Student: Which surface of the target does this antibody Fv cover? The target is a DUF3127 domain-containing protein from Bacteroidota.

Target sequence: MEISGKIIALLPEQSGQGKNGTWKKQEYILETTGQYPKKVCFSVWGDKIDQFNVKSGDAVEVSFDVESREYNQRWYTELRAWKVAKQGSAGNDGPPNFPPPSDDFMEKADDGDLPF

Starting Fv: VH: QVQLQQSGPRLVRPSQTLSLTCAISGDSITSSFVEWSWIRQSPSRGLEWLGRTELQGRWINDYAVSVKSRITVNPDTSRNQFTLQLNSVTPEDTALYYCARELVPISSDIDLQMYWGQGTLVTVSS VL: QSALTQPASVSGSPGQSITISCTGTSSDAKAMDYVSWYQQHPDKAPKVLLYEVSKRPSGVSSRFSGSKSGNTASLTISGLQAEDQADYHCSSAPNPNTIVFGGGTKLTVL

Structure prediction before any mutation:
Amino acid sequence: MEISGKIIALLPEQSGQGKNGTWKKQEYILETTGQYPKKVCFSVWGDKIDQFNVKSGDAVEVSFDVESREYNQRWYTELRAWKVAKQGSAGNDGPPNFPPPSDDFMEKADDGDLPF
Amino acid sequence: QVQLQQSGPRLVRPSQTLSLTCAISGDSITSSFVEWSWIRQSPSRGLEWLGRTELQGRWINDYAVSVKSRITVNPDTSRNQFTLQLNSVTPEDTALYYCARELVPISSDIDLQMYWGQGTLVTVSS
Amino acid sequence: QSALTQPASVSGSPGQSITISCTGTSSDAKAMDYVSWYQQHPDKAPKVLLYEVSKRPSGVSSRFSGSKSGNTASLTISGLQAEDQADYHCSSAPNPNTIVFGGGTKLTVL
Repeated sequence: MEISGKIIALLPEQSGQGKNGTWKKQEYILETTGQYPKKVCFSVWGDKIDQFNVKSGDAVEVSFDVESREYNQRWYTELRAWKVAKQGSAGNDGPPNFPPPSDDFMEKADDGDLPF
Repeated sequence: QVQLQQSGPRLVRPSQTLSLTCAISGDSITSSFVEWSWIRQSPSRGLEWLGRTELQGRWINDYAVSVKSRITVNPDTSRNQFTLQLNSVTPEDTALYYCARELVPISSDIDLQMYWGQGTLVTVSS
Repeated sequence: QSALTQPASVSGSPGQSITISCTGTSSDAKAMDYVSWYQQHPDKAPKVLLYEVSKRPSGVSSRFSGSKSGNTASLTISGLQAEDQADYHCSSAPNPNTIVFGGGTKLTVL
């Protein structure tokens, strides 16, 4: 599956333990193009975080797999990227810059739903 | 490493509101697939799950039926902490209160992680 | 008033295996797919031993194992050691919005 858009936020990197030792994960918020933009959260795992080197403001095409898992009778869905193609050169001529995500953004969203 | 540091009063009068704070270090309260919970323990009732807050696109709260009319769990992203408010307390609310962080094992590659605060013994009496 | 029933106490000698049960009161066997087990030493917070019936996080001894049959989950401790003397709690997820705990089991190592 593929989706294209602009990276508007990076969520906090996570790490922990698992069956195969220490893992790490980075999540990104992508905004789609068109008349009705949508926000999409996808994840990048392990060494691919640095390999893909995704930054706020990048215009990208993300190739991903979708998987859901039930825990405590609740379903959790993850969009796991296996390829990220940057559109154009590393953000020097391309889309407008987005500010990085900040604590102020999350604090304002505490009054209600987050923008994504 | 992740640490949860609790604070709040140890004595509360009946009919007042119990308020406790859980400060987070080594992690962000906005981390995805993490449940932030309050659990209490008393000799007569054992462990009792009170409720949780979780960020899944928006803040989602779930509360135990036994306290649902009196409880609020609030995230505070600016201070990287979350709070418990329990209204209209009675002596039956006397317990050792814990906050907890649970990482949901959303992949077979991820172990469940669970961290607990140090506990706060709250006495409700006149 | 717990929805999960545990024996109040169990005992065993060093080197033995013991089993602690956790029985749900509802016919909803799906709730018992999400049983977790916790060990609690005096004056300490609980520590997770198992989740999803039998899954063991990294750092938990393989002496702890779990199983389920119908509405009853079981924690088995093999090669019992003095430091295993503690309280043991189970929990389950009877619906998407709720976690419940059992009443707890005091394990005495003789």

Tutor: It covers strands and their connecting loops, where exposed aromatic rings lie among charged and polar side chains. All structures and binding outcomes here are computed, not measured. Numbering runs sequentially along each chain, without an antibody numbering scheme.

Student: Is binding lower or higher after heavy-chain E102H with light-chain D28S and N95Y?

Tutor: Lower than the starting reference, by prediction. In CDR-H3, histidine keeps glutamate's hydrogen bond to target Y71 and adds packing, while both light-chain positions are peripheral. Elsewhere, some packing on target R74 and Y76 disappears. No single mutation can be blamed.

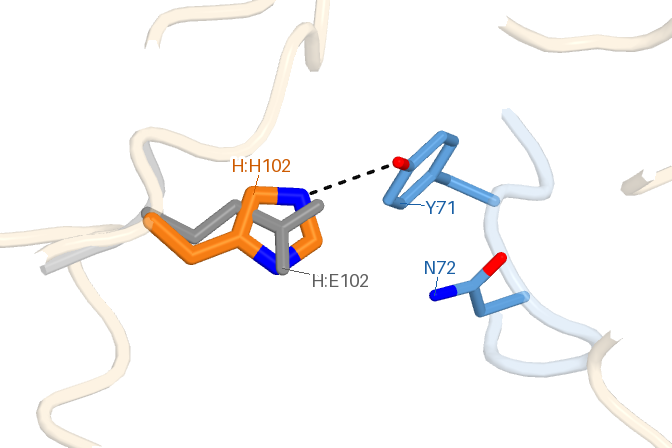
Heavy-chain E102H beside target Y71 and N72, with the old side chain gray, the new one orange and target residues blue. Throughout, dashed lines are the polar contacts of just the one model drawn; the text follows the consensus of the predictions, so the two can differ.

Student: Does the candidate with heavy-chain F33N, E35I and L103Y outperform the reference?

Tutor: Yes, it is predicted to, and it becomes the reference. In CDR-H1, N33 still rests against target Y76, and I35 trades a salt bridge to target R74 and a hydrogen bond to Y76 for packing on that ring. In CDR-H3, Y103 keeps contact with target W23 and adds packing and a hydrogen bond to K25. Tyrosine plausibly suits this partly polar patch, but the gain belongs to the whole set.

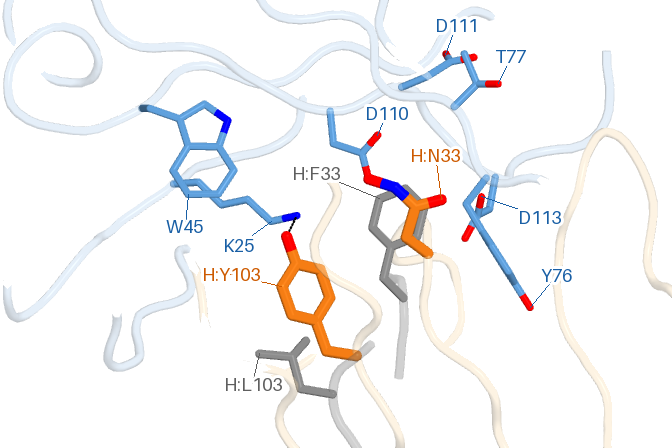
Heavy-chain F33N and L103Y with target K25, W45, Y76 and T77.

Student: Is heavy-chain R52T and L55I with light-chain P96A harmful or helpful?

Tutor: Harmful, the prediction suggests. Heavy-chain T52 removes a positive charge near target R74, and light-chain A96 gains a backbone hydrogen bond to it. However, the old arginine also packed against R74, which may have been useful. Heavy-chain position 55 makes no lasting contact either way.

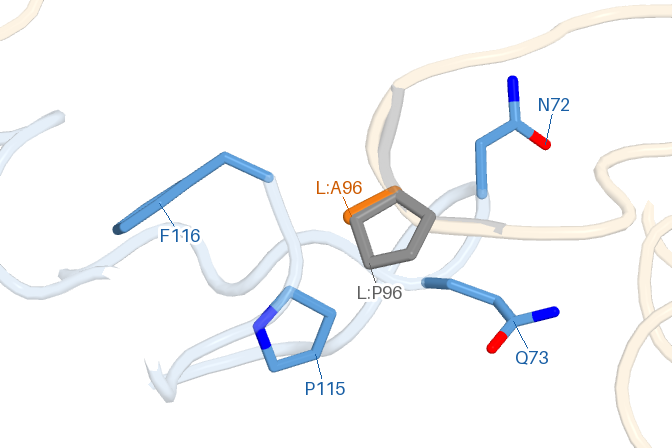
Light-chain P96A near target N72 and Q73, with the old binder laid onto the new pose.

Student: Is binding lower or higher after heavy-chain E102A?

Tutor: Higher, as modelled, so this mutation joins the reference. Alanine gives up glutamate's hydrogen bond and packing with target Y71, while heavy-chain I106 reaches target T77 and light-chain P96 gains a backbone hydrogen bond to target R74. Perhaps holding a charge there costs more than its bond repays.

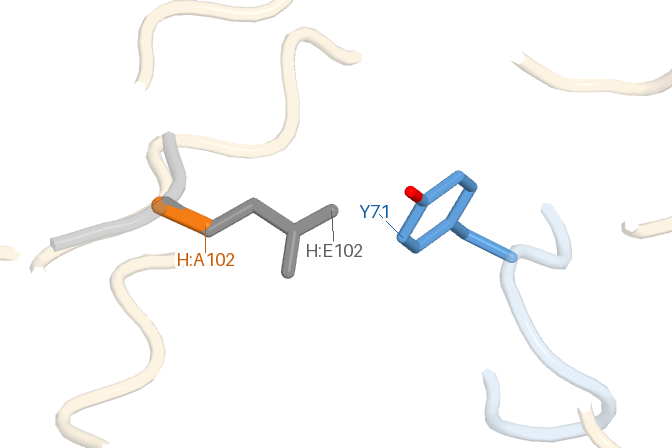
Heavy-chain E102A beside target Y71.

Student: Does heavy-chain I110V outperform that reference?

Tutor: No, it is predicted to underperform. This CDR-H3 residue still meets target W23 and W45, but valine, one carbon smaller, probably covers the rings less fully. Heavy-chain I106 also loses target T77.

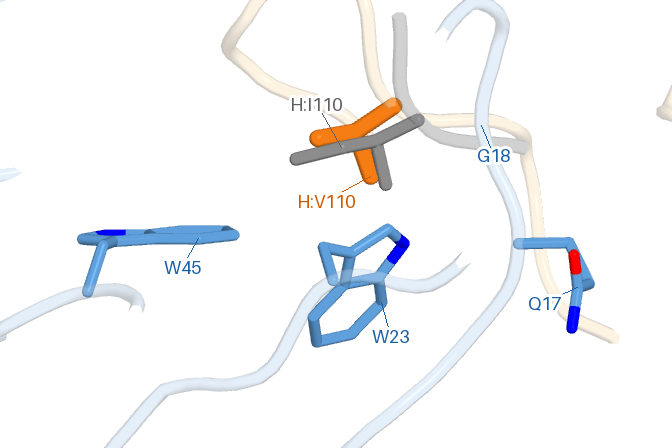
Heavy-chain I110V with target W23 and W45.

Student: Is heavy-chain D27Q harmful or helpful?

Tutor: Very harmful to predicted binding. The CDR-H1 aspartate hydrogen-bonds to target Q14 and sits against it, whereas the longer, neutral glutamine only grazes it. Heavy-chain G26 and N33 lose their contacts too, suggesting that aspartate helps seat the loop.

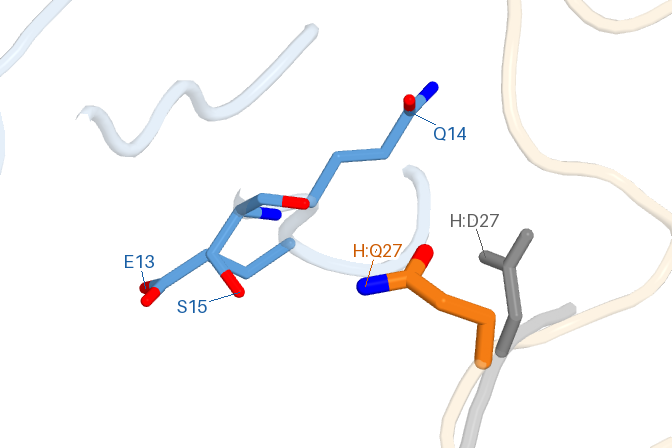
Heavy-chain D27Q near target Q14 and S15, with the old binder laid onto the new pose.

Student: Does binding fall or rise with light-chain I99S?

Tutor: Neither; the prediction is essentially unchanged. Serine largely gives up this CDR-L3 position's packing against target N72, so that contact seems dispensable. The reference keeps isoleucine.

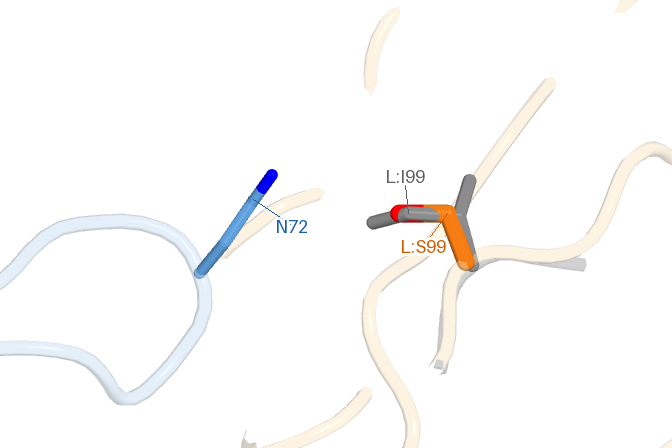
Light-chain I99S beside target N72.

Student: Is it fair to say heavy-chain N33Y beats the reference?

Tutor: No, its computed binding is far worse. Tyrosine preserves the packing on target Y76 and the hydrogen bond to T77's backbone, yet heavy-chain G26 and D27 release target Q14. The larger ring may displace the rest of CDR-H1.

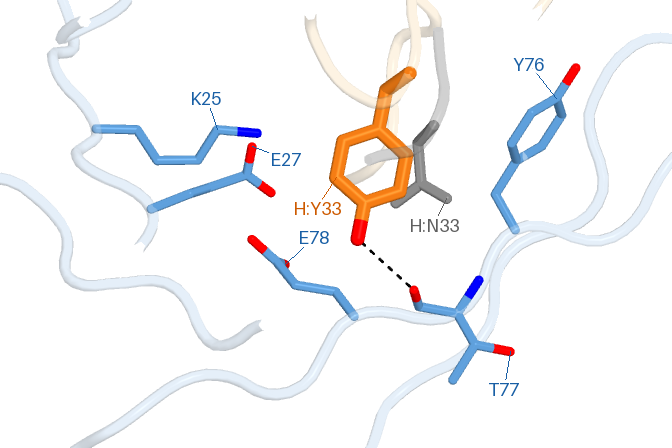
Heavy-chain N33Y with target Y76, T77 and E78.

Student: Do heavy-chain G26V, D27S and N33L together hurt or help?

Tutor: They hurt greatly in the prediction. V26 and S27 lose the hydrogen bonds to target Q14. L33 still touches target Y76, but its nonpolar side chain cannot bond to T77's backbone. The pose shifts as well, and the three effects cannot be separated.

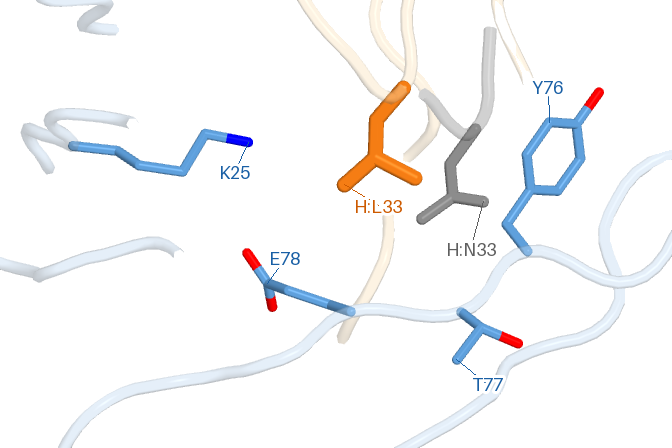
Heavy-chain N33L with target Y76 and T77.

Student: Is binding lower or higher after heavy-chain S32Y?

Tutor: Lower, as computed. This CDR-H1 position keeps its backbone hydrogen bond to target E27 but exchanges the side-chain one for packing on target C41. Heavy-chain I106 loses target T77, so the added bulk may disturb the neighboring fit.

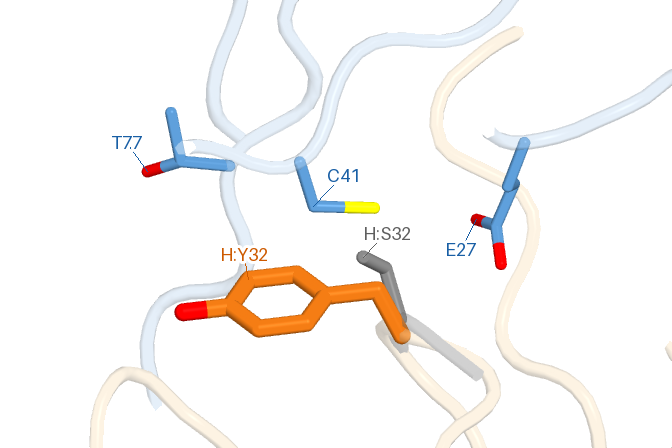
Heavy-chain S32Y with target E27, C41 and T77.

Student: Does heavy-chain D27L and I110T with light-chain Y51W outperform the reference?

Tutor: No, it is predicted to fall far short. Heavy-chain L27 touches target Q14 without the hydrogen bond, and heavy-chain T110 offers target W23 and W45 a smaller, more polar partner. In the light-chain framework, W51 gains packing on target R69 and Y71, apparently too little to compensate.

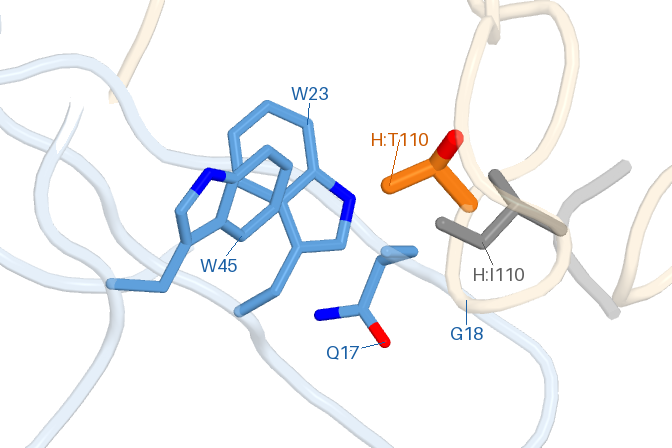
Heavy-chain I110T with target W23 and W45.

Student: Is heavy-chain D27M and I106H with light-chain N95T harmful or helpful?

Tutor: Strongly harmful, by prediction. Methionine loses target Q14. In CDR-H3, isoleucine lies against target E67, Y76, T77 and E78, whereas histidine meets W45 instead. Either loss could matter; light-chain position 95 stays marginal.

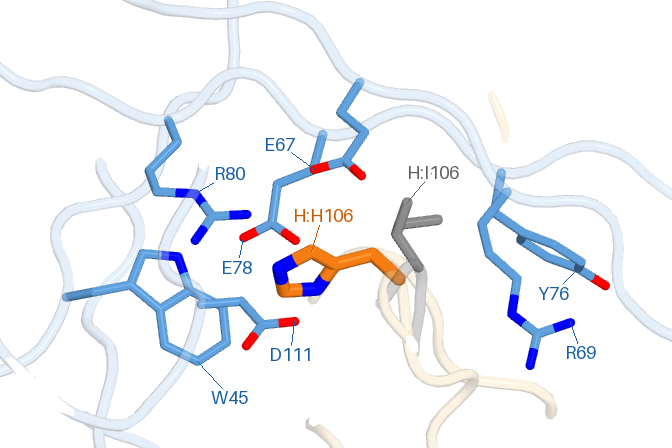
Heavy-chain I106H with target W45, E67, Y76 and E78.

Student: Does heavy-chain S32G lower or raise binding?

Tutor: Neither; modelled binding is about the same, and the reference stands. Glycine retains only the backbone hydrogen bond to target E27. Serine's hydroxyl therefore looks optional, which points to bulk as tyrosine's problem.

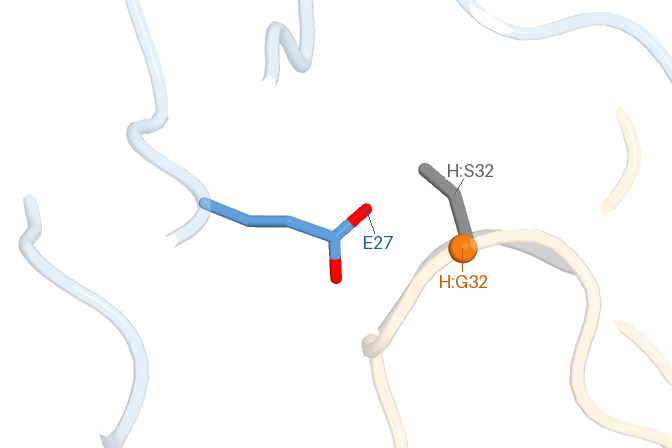
Heavy-chain S32G beside target E27, with the old binder laid onto the new pose.

Student: Does the candidate with heavy-chain R101Y and S108K plus light-chain N95P beat the reference?

Tutor: No, it is predicted to be far worse. These CDR3 positions only brush the target before and after, so their own contacts don't explain it. The pose shifts and hydrogen bonds to target Q14, S15 and Q73 vanish, possibly through altered loop shapes.

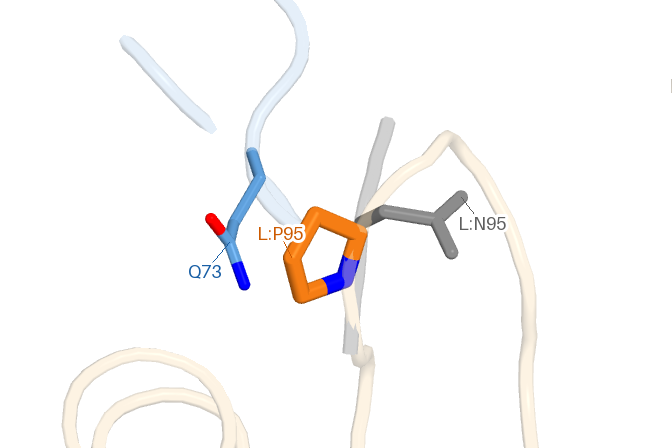
Light-chain N95P beside target Q73.

Student: Does heavy-chain N33F and I106L with light-chain S36N hurt or help?

Tutor: It sharply hurts computed binding. Phenylalanine packs against target Y76 and E78 but loses the bond to T77, and heavy-chain G26 and D27 again release target Q14. Leucine keeps target Y76 while trading E67, T77 and E78 for R69. Light-chain position 36 still only skims target Y71.

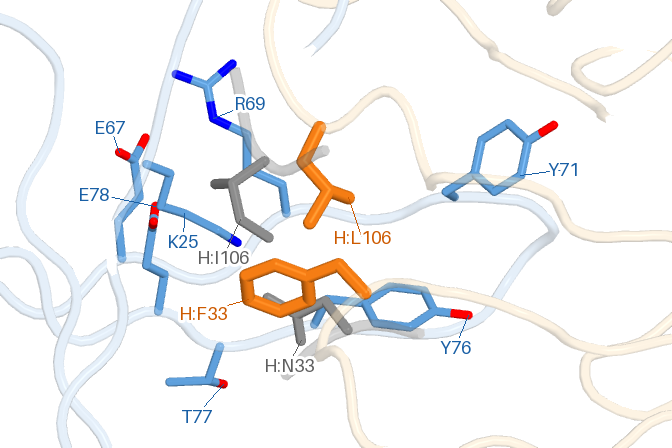
Heavy-chain I106L and N33F with target E67, R69, Y76, T77 and E78.

Student: Is binding lower or higher after heavy-chain Q113E?

Tutor: Much lower, by prediction. This CDR-H3 glutamine hydrogen-bonds to the backbone of target S15 and leans on W23. Glutamate loses both, and heavy-chain G26 and D27 lose target Q14. The shapes are similar, so the likely cause is the new charge or the missing hydrogen-bond donor.

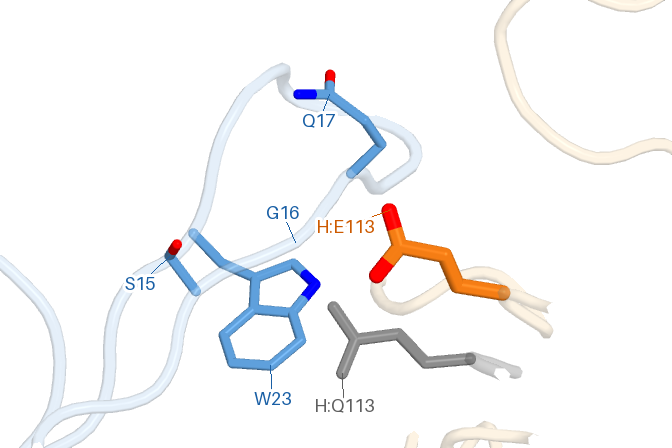
Heavy-chain Q113E with target S15, G16, Q17 and W23.

Student: Does heavy-chain N33W outperform the reference?

Tutor: No, its modelled binding is far weaker. Tryptophan spreads over target Y76, T77 and E78 but loses asparagine's hydrogen bond. As with the other aromatic replacements here, heavy-chain G26 and D27 let go of target Q14.

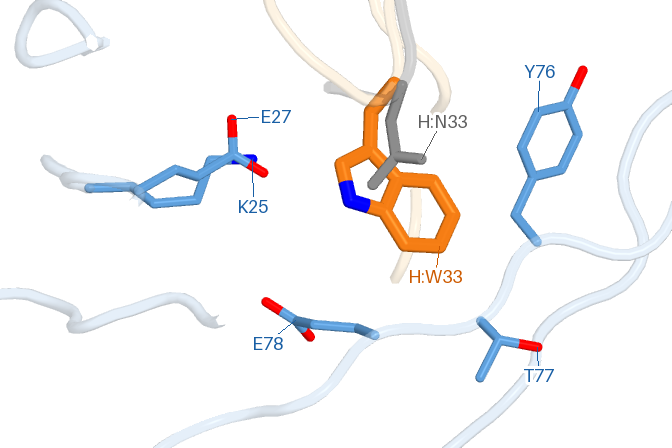
Heavy-chain N33W near target Y76, T77 and E78, with the old binder laid onto the new pose.

Student: Which candidate is best overall?

Tutor: The one carrying heavy-chain F33N, E35I, E102A and L103Y. It is predicted to bind far better than the start, with a confidently modelled interface.

Its sequence: VH: QVQLQQSGPRLVRPSQTLSLTCAISGDSITSSNVIWSWIRQSPSRGLEWLGRTELQGRWINDYAVSVKSRITVNPDTSRNQFTLQLNSVTPEDTALYYCARAYVPISSDIDLQMYWGQGTLVTVSS VL: QSALTQPASVSGSPGQSITISCTGTSSDAKAMDYVSWYQQHPDKAPKVLLYEVSKRPSGVSSRFSGSKSGNTASLTISGLQAEDQADYHCSSAPNPNTIVFGGGTKLTVL

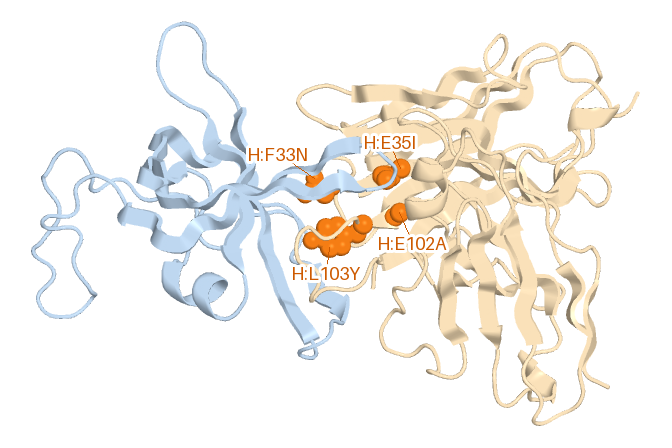
The whole final complex, with the target pale blue, the binder pale orange and side chains that differ from the start as orange spheres.

Student: What does this target want from a binder?

Tutor: In heavy-chain CDR-H1, the predictions favor short polar side chains: D27 for target Q14, and N33 for target Y76 and the T77 backbone. In CDR-H3, they favor hydrophobic I110 against target W23 and W45, the neutral amide of Q113 at target S15, and small, uncharged A102. Heavy-chain I35, Y103 and I106 also appear to suit the target's aromatic surface, though that evidence comes only from combined mutations.

They disfavor aromatic bulk at heavy-chain 32 and 33, a smaller side chain at 110 and an acid at 113. Every large predicted drop includes losing the bond from heavy-chain G26 to target Q14, so extra local packing looks a poor trade when it unseats that loop.